Interviewer: The target is YtkD, a nucleoside triphosphatase from Staphylococcus, with this sequence: MKFTDSHHQTVVLEFKNHHDEQNGEHVLALPIYNQNLVLTRHKDRGIEFPGGKREINESSQEAVQRELYEETGSTIDALYYIAQYEVQGQSHCFKKDVYVVFVDQIEDKTYYHETYGPILTKSLDTIKDDEKSYLLNDPAILACVERMKELGFYQS

The binder is a nanobody that starts as: QVQLVESGGGVVQPGRSLRLSCAASGSISGIFTMGWYRQAPGKQRELVASITILTGLANYADSVKGRFTISRDNSKNTMYLQMNSLKPEDTAVYYCYALLFVPGPGIKMQIDDYWGQGTQVTVSS

The two are predicted to dock like this:
């Protein structure tokens, strides 16, 4: 599937499964806890899904676990590799691995790195537009949320 | 292990109907969603329809809404796709799929998917 993001970049989305190669440079978590989405408030960007860059010698699954915990205090019960998307910029391209995550526990931490910790919501529609990170309106990310509902992981 | 066996594909004229079947066998107790994907030549595999096992809630791709109906027969562990008002653009290999929770290493669960071998549907005049 092809999209144009808010920065006029081409985004190519492919839906995946756990048998596919998970080779993204970045990761994104679509976390679910007690029928709620687990979001975070990024200090600079606003409310968004947890994620970040994969570190050297870190698998994509290790990266999503680390970023999710750092930003929200959430631990993982189960995960599913639902998609990969590529952002095709003028000077660079990068791939992002997308995981549906069933959260085990949300720990109350004193420090969340680049975020203010977890935000639970039943639906993205309840988030005020002026509080949303530009990433939360990304067509590729919204397509992944819709696929998550279509596959029965989550109902809003 | 889960095994998925499709049947019911074929060649039909536009406007006609087909019914696909998918029989599930093996370690099926963890299945929470079943459904159908399709892949046309040179296209990505796309989700056509899904059904949630516990609730019976069905989802459809926009391109098939109102024409296709997914259903289950719990007594036979069989899922069906009724395809009405078929169009040439419905021509594809149709795959049955299932999503399930399985035991992971240690005490954690994993989410796994299984796929049938596919059945060809050809809609041509």
């Amino acid at each position: 599937m092809k999209f144009t993001d808010s920065h006029h970049q081409t985004v190519v989305l492919e839906f995946k499964n756990h048998h596919d190669e998970q080779n993204g440079e970045h990761v994104l978590a679509l976390p679910i806890y007690n029928q709620n989405l687990v979001l975070t408030r990024h200090k600079d960007r606003g409310i968004e899904f947890p994620g970040g860059k994969r570190e050297i010698n870190e698998s994509s699954q290790e990266a999503v676990q680390r970023e999710l915990y750092e930003e929200t205090g959430s631990t993982i019960d189960a995960l599913y590799y639902i998609a990969q998307y590529e952002v095709q910029g003028q000077s660079h391209c990068f791939k992002k691995d997308v995981y549906v995550v069933f959260v085990d526990q949300i720990e109350d931490k004193t420090y969340y790195h680049e975020t203010y910790g977890p935000i639970l919501t039943k639906s993205l529609d309840t988030i005020k537009d002026d509080e949303k990170s530009y990433l939360l309106n990304d067509p590729a990310i919204l397509a992944c949320v819709e696929r998550m509902k279509e596959l029965g992981f989550y109902q809003s | 292990q889960v095994q998925l066996v499709e049947s019911g594909g074929g060649v039909v004229q536009p406007g006609r109907s087909l019914r696909l079947s998918c029989a599930a066998s093996g370690s099926i107790s963890g299945i929470f969603t079943m459904g159908w994907y399709r892949q046309a030549p040179g296209k990505q595999r796309e989700l056509v329809a899904s059904i949630t096992i516990l609730t019976g809630l069905a989802n459809y791709a926009d391109s098939v809404k109102g024409r296709f109906t997914i259903s289950r027969d719990n007594s036979k562990n069989t899922m069906y796709l009724q395809m009405n008002s078929l169009k040439p653009e419905d021509t594809a290999v149709y795959y049955c799929y299932a999503l399930l929770f399985v035991p992971g290493p240690g005490i954690k669960m994993q989410i796994d998917d299984y796929w049938g071998q596919g059945t060809q549907v050809t809609v041509s005049s």

Where on the target does it sit?

Designer: The site includes the target's strand from Ile76 to Tyr80, nearby Phe102, a helix end and loop from Arg147 to Gln155, and a loop carrying Asn17 and His18. Numbering is sequential along each chain, without an antibody scheme. All structures and outcomes here are computed rather than measured, and come from comparing predicted interfaces.

Interviewer: The first round is Tyr97Gln, in the binder's CDR3, where the tyrosine rests against the target's Leu151. What happens?

Designer: Predicted affinity falls sharply, and the model cannot place the binder reliably. Glutamine is smaller and more polar, so it probably makes a poor substitute for a ring covering a leucine.

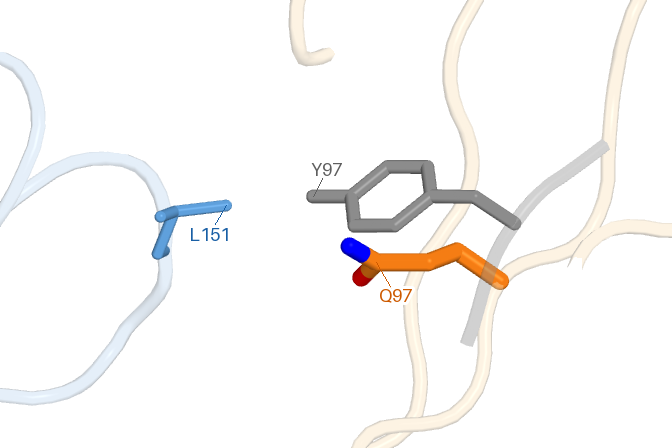
Tyr97Gln is shown beside the target's Leu151, with the old side chain gray, the new one orange and the target blue. The close-ups each come from a single predicted structure, whose polar contacts are dashed; only those that persist from model to model count as bonds in the text.

Interviewer: What about Phe32Trp in CDR1? That phenylalanine lies against the target's Phe153.

Designer: By the model, this variant is far less likely to bind than the start, and no dependable pose emerges. Both side chains are aromatic, so the trouble may be the bulk of tryptophan's double ring.

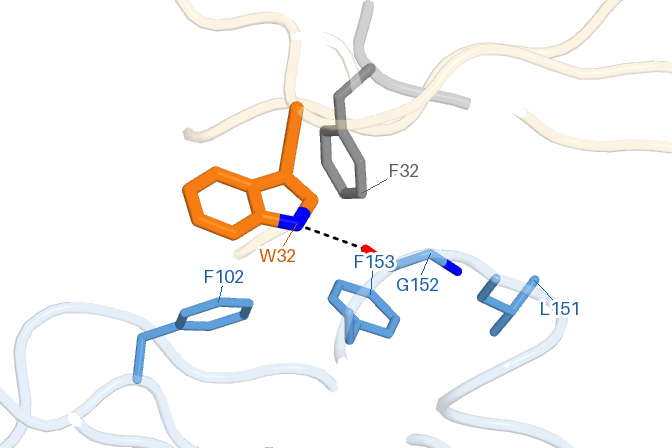
Phe32Trp is shown with the target's Phe102, Leu151, Gly152 and Phe153.

Interviewer: In CDR3, Asp113 touches the target's Asn17 and hydrogen-bonds to its Tyr80. How does Asp113Tyr fare?

Designer: It brings a large fall in predicted affinity. There is no trustworthy complex to inspect, but a big neutral ring may be unsuited to a polar spot that holds a short acid.

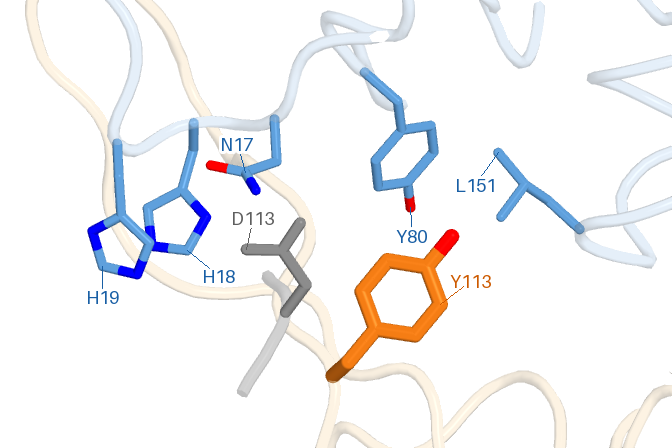
Asp113Tyr appears with the target's Asn17, His18, His19, Tyr80 and Leu151.

Interviewer: And Asp113His, replacing the same aspartate between the target's Asn17 and Tyr80?

Designer: Predicted affinity falls, though less steeply. Histidine leans on the target's Tyr80 without the hydrogen bond or the Asn17 contact. The binder's Leu99 also leaves Tyr80, while its Gln110 meets the target's His18. Losing the acidic group plausibly costs more than the new contacts return. The start remains the best design so far.

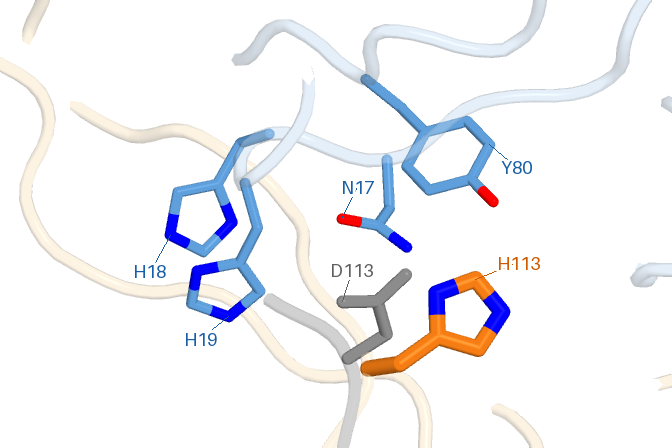
Asp113His is drawn with the target's Asn17, His18, His19 and Tyr80.

Interviewer: Next door, the binder's Asp112 both touches and hydrogen-bonds to the target's His18. What does Asp112Ile do?

Designer: The model makes it more likely to bind, so it becomes the best design so far. Isoleucine gives up the hydrogen bond but stays against His18, and the binder's Lys108 gains a salt bridge to the target's Asp104. A histidine ring offers a flat face as well as polar atoms, and nonpolar contact may suit it better here.

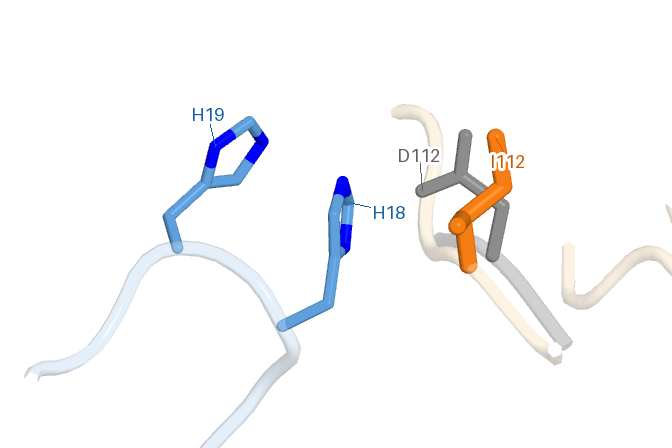
Asp112Ile is shown next to the target's His18 and His19.

Interviewer: On that background, a round combines Asn59Gly and Asp113Thr. Asn59, in CDR2, contacts the target's Glu150. Asp113 now touches the target's Asn17 and Tyr80, and hydrogen-bonds to Tyr80 and, through its backbone, to His18. What follows?

Designer: Predicted affinity drops a long way, and the binder's position becomes uncertain. Glycine removes a side chain and threonine removes a charge. Either could matter, and this round cannot separate them.

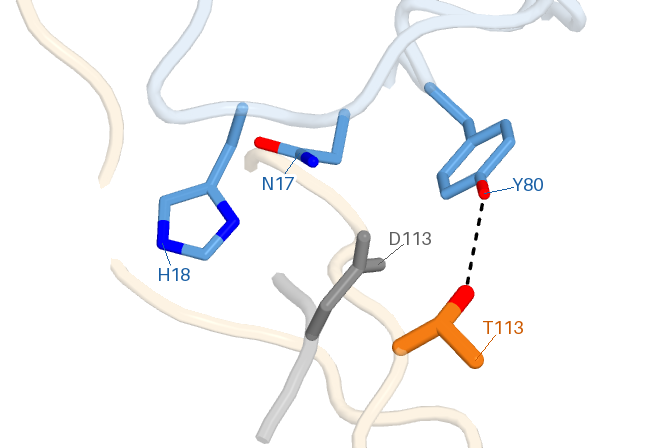
Asp113Thr is shown with the target's Asn17, His18 and Tyr80.

Interviewer: Take Ile107Arg with Ile111Tyr, both in CDR3. Ile107 touches the target's Leu79. Ile111 nestles among the target's Ala78, Leu79, Tyr80, Phe102 and Phe153, and shares a backbone hydrogen bond with Leu79.

Designer: That variant is much less likely to bind, according to the model, which finds no convincing arrangement. Arginine puts charge beside a leucine, and tyrosine brings bulk and a hydroxyl into a hydrophobic cluster. Both are plausible causes, but neither is tested alone.

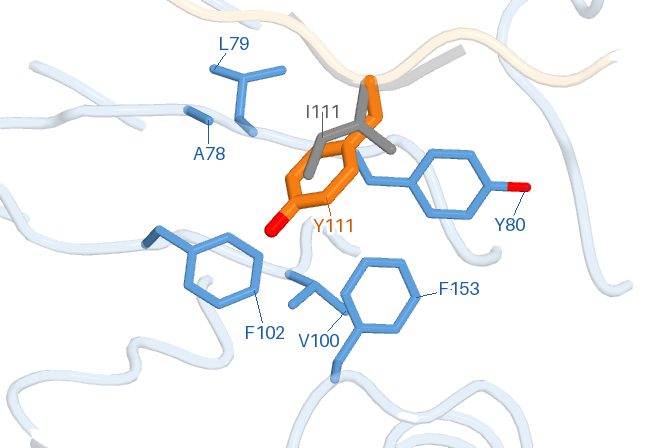
Ile111Tyr is laid onto the earlier design's pose, among the target's Ala78, Leu79, Tyr80, Val100, Phe102 and Phe153.

Interviewer: The binder's Gln110 only grazes the target's Leu79. What comes of Gln110Leu?

Designer: Predicted affinity rises greatly, and Leu110 joins Ile112 in the best design so far. The leucine settles against Leu79. The binder's Ile107 also reaches the target's Ile76, and its Met109 gains a backbone hydrogen bond with Leu79, although its Asp113 loses the bond to the target's Tyr80. The likely reason is that leucine against leucine buries nonpolar surface and helps seat CDR3 along the target's strand.

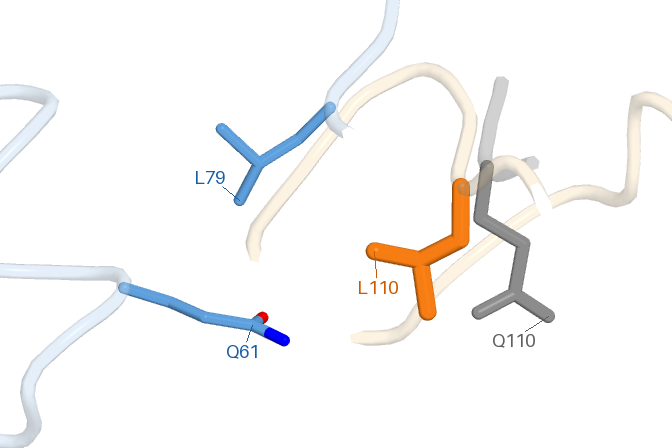
Gln110Leu appears beside the target's Gln61 and Leu79.

Interviewer: Leu99 in CDR3 contacts the target's Tyr80, Leu151 and Phe153. How does Leu99Trp compare?

Designer: Binding becomes far less likely in the model, with no reliable pose. Leucine already reaches these hydrophobic neighbours, and there is probably too little room among them for tryptophan.

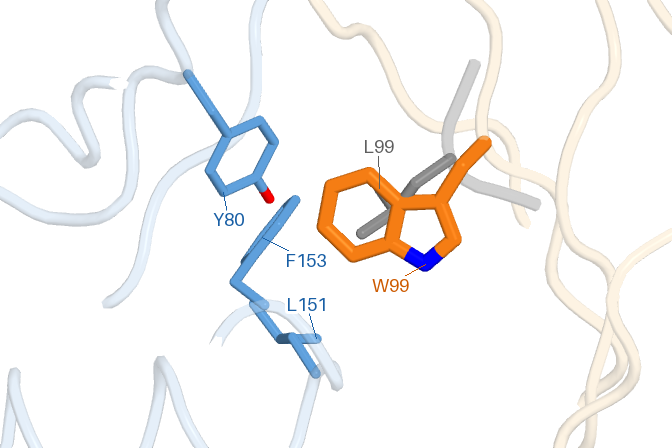
Leu99Trp is drawn among the target's Tyr80, Leu151 and Phe153.

Interviewer: Leu110Ile swaps the binder's leucine on the target's Leu79 for its isomer. What is the result?

Designer: Predicted affinity falls, so leucine stays. Isoleucine hardly reaches Leu79, and the binder's Ile107 loses the target's Ile76. Shape seems to count along with hydrophobicity: isoleucine branches next to the backbone, whereas leucine carries its bulk farther out.

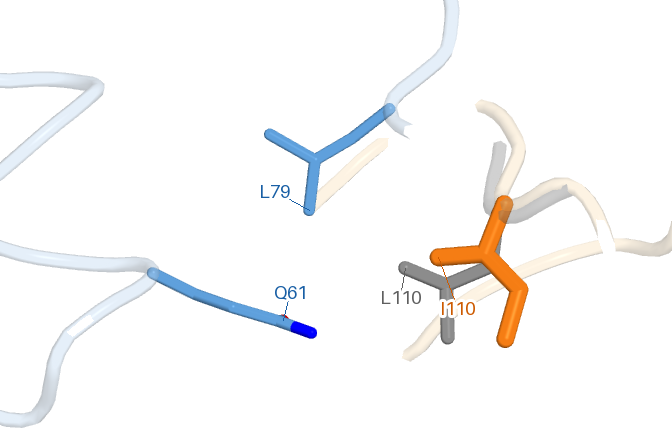
Leu110Ile is shown with the target's Gln61 and Leu79.

Interviewer: The binder's Met109 touches the target's Ala78 and forms backbone hydrogen bonds with its Asp77 and Leu79. What about Met109Phe?

Designer: Predicted affinity is about unchanged, and methionine is kept. Phenylalanine makes the same contacts. This position appears to work mainly by pairing backbone with backbone, which either residue can do.

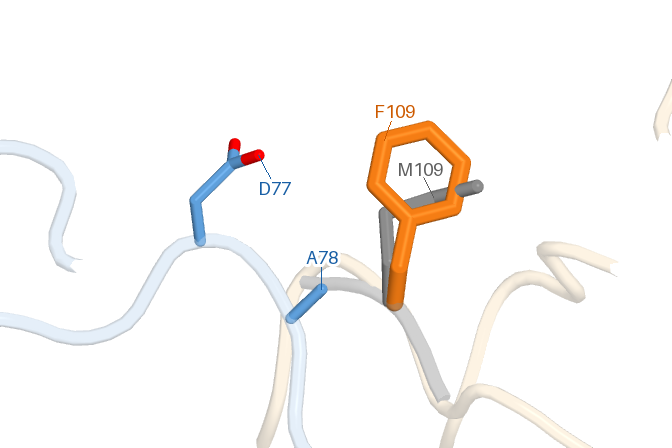
Met109Phe is shown alongside the target's Asp77 and Ala78.

Interviewer: Another round pairs Asn59Leu with Leu110Thr. The old residues lie against the target's Glu150 and Leu79, respectively. How does it go?

Designer: The pair is far less likely to bind, by the model. Leu59 only skims the target's Lys149, Glu150 and Gln155, and Thr110 scarcely meets Leu79. The binder's Thr33 loses its hydrogen bond to the target's Leu151, and framework Leu47 leaves Arg147 and Leu151. New contacts from the binder's Tyr37 to Leu151 and its Asp113 to Tyr80 do not compensate. The fit seems to loosen at both helix and strand, but each mutation's share is unknown.

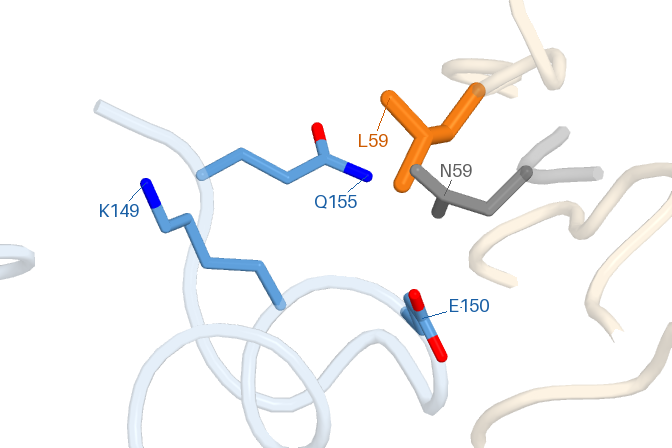
Asn59Leu appears with the target's Lys149, Glu150 and Gln155.

Interviewer: What does Ile112Val do, where the binder's isoleucine rests on the target's His18?

Designer: It leaves predicted affinity roughly level, so isoleucine remains. Valine keeps the His18 contact, suggesting that a slightly smaller nonpolar side chain is enough.

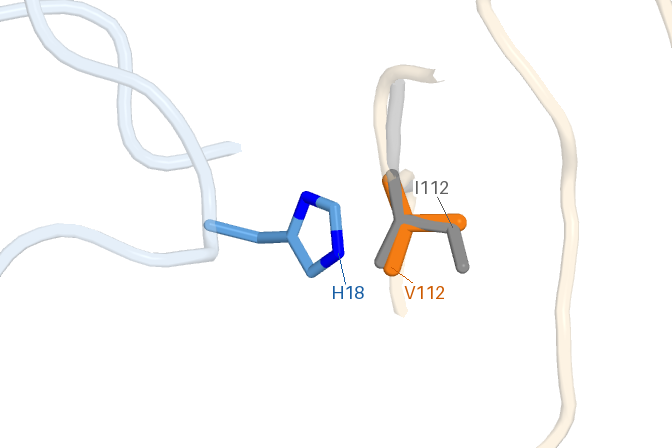
Ile112Val is drawn beside the target's His18.

Interviewer: Now consider Thr33Ser in CDR1 with Thr52Val in CDR2. Thr33 hydrogen-bonds to the backbone of the target's Leu151, and Thr52 just brushes the target's Gly152.

Designer: Predicted affinity rises, and both mutations enter the best design so far. Serine preserves the hydrogen bond, and valine makes fuller contact with Gly152. The binder's Phe32 gains the target's Phe102 and Gly152, while its Leu99 loses Leu151. Valine has a methyl where threonine has a hydroxyl, which may suit the surface at the glycine, and serine may free some room. The credit belongs to the pair.

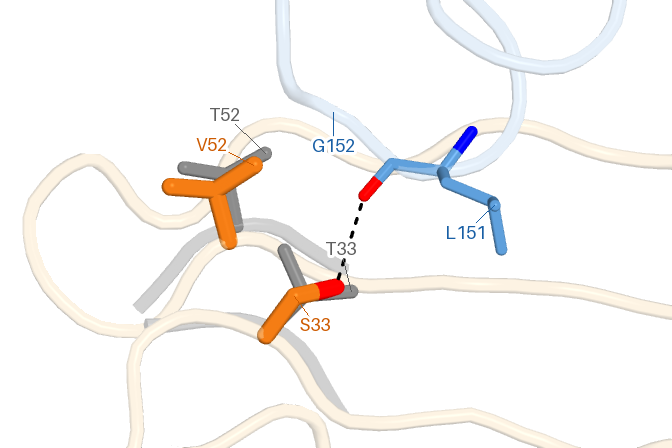
Thr33Ser and Thr52Val are shown with the target's Leu151 and Gly152.

Interviewer: Back at the binder's Ile112, still against the target's His18, what happens with Ile112Ser?

Designer: The model rates it much less likely to bind. Serine touches His18 and hydrogen-bonds to it, the binder's Leu99 regains the target's Leu151, and its Asp113 regains contact and a hydrogen bond with Tyr80. However, the binder's Ser33 loses its bond to Leu151, and its Leu47 leaves Glu150 and Leu151. Alongside aspartate, isoleucine and valine, this suggests that position 112 prefers nonpolar contact to a hydrogen bond. The local contacts don't explain the distant losses.

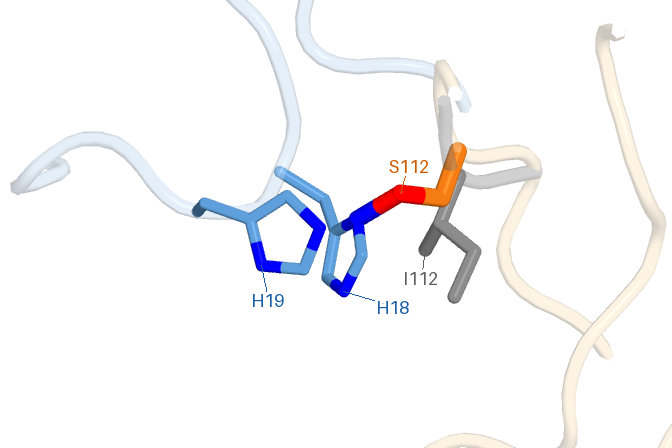
Ile112Ser appears next to the target's His18 and His19.

Interviewer: In the best design so far, Asp113 touches the target's Asn17 and hydrogen-bonds with its His18. What about Asp113Glu?

Designer: Predicted affinity holds about steady, and aspartate stays. Glutamate bonds to the target's Tyr80 and, through its backbone, to Asn17, while the binder's Leu110 shifts from Leu79 to His18. Keeping the acidic group may be what makes the rearrangement tolerable.

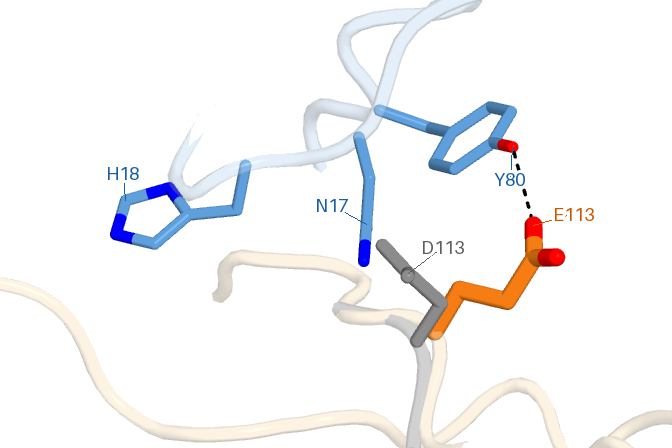
Asp113Glu is shown with the target's Asn17, His18 and Tyr80.

Interviewer: Which design comes out best overall?

Designer: The one carrying Thr33Ser, Thr52Val, Gln110Leu and Asp112Ile. Its interface is confidently predicted, and by the model it is far more likely to bind than the start. Its sequence is: QVQLVESGGGVVQPGRSLRLSCAASGSISGIFSMGWYRQAPGKQRELVASIVILTGLANYADSVKGRFTISRDNSKNTMYLQMNSLKPEDTAVYYCYALLFVPGPGIKMLIIDYWGQGTQVTVSS

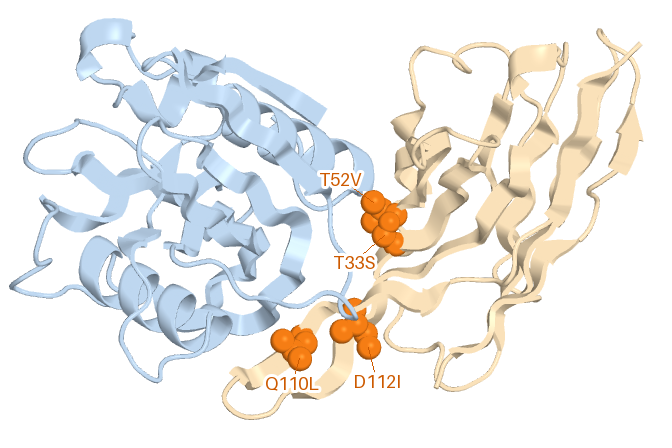
The whole final complex is shown with the target pale blue, the binder pale orange and the side chains that differ from the start as orange spheres.

Interviewer: So what does this target want from a binder?

Designer: The predictions favor a CDR3 that lies along the target's strand at Asp77 to Leu79, pairing with it through the backbones of binder positions 109 and 111. Position 109 accepts methionine or phenylalanine, while 110 does best with leucine, which reaches the target's Leu79. Beside the target's His18, they favor a nonpolar isoleucine or valine at 112, followed by an acid at 113.

The binder's Phe32, Tyr97, Leu99 and Ile111 cover the hydrophobic patch formed by the target's Tyr80, Phe102, Leu151 and Phe153. Around the helix end, the predictions favor a hydrogen-bonding Ser33 together with a nonpolar Val52, with the binder's Leu47, Ser50 and Asn59 meeting the target's Glu150.

They argue against tryptophan at 32 or 99, glutamine at 97, glutamine or isoleucine at 110, small polar residues at 112 and rings at 113. The substitutions at 59, 107 and 111 fare poorly too, but appear only in pairs, so the warning about each is less certain.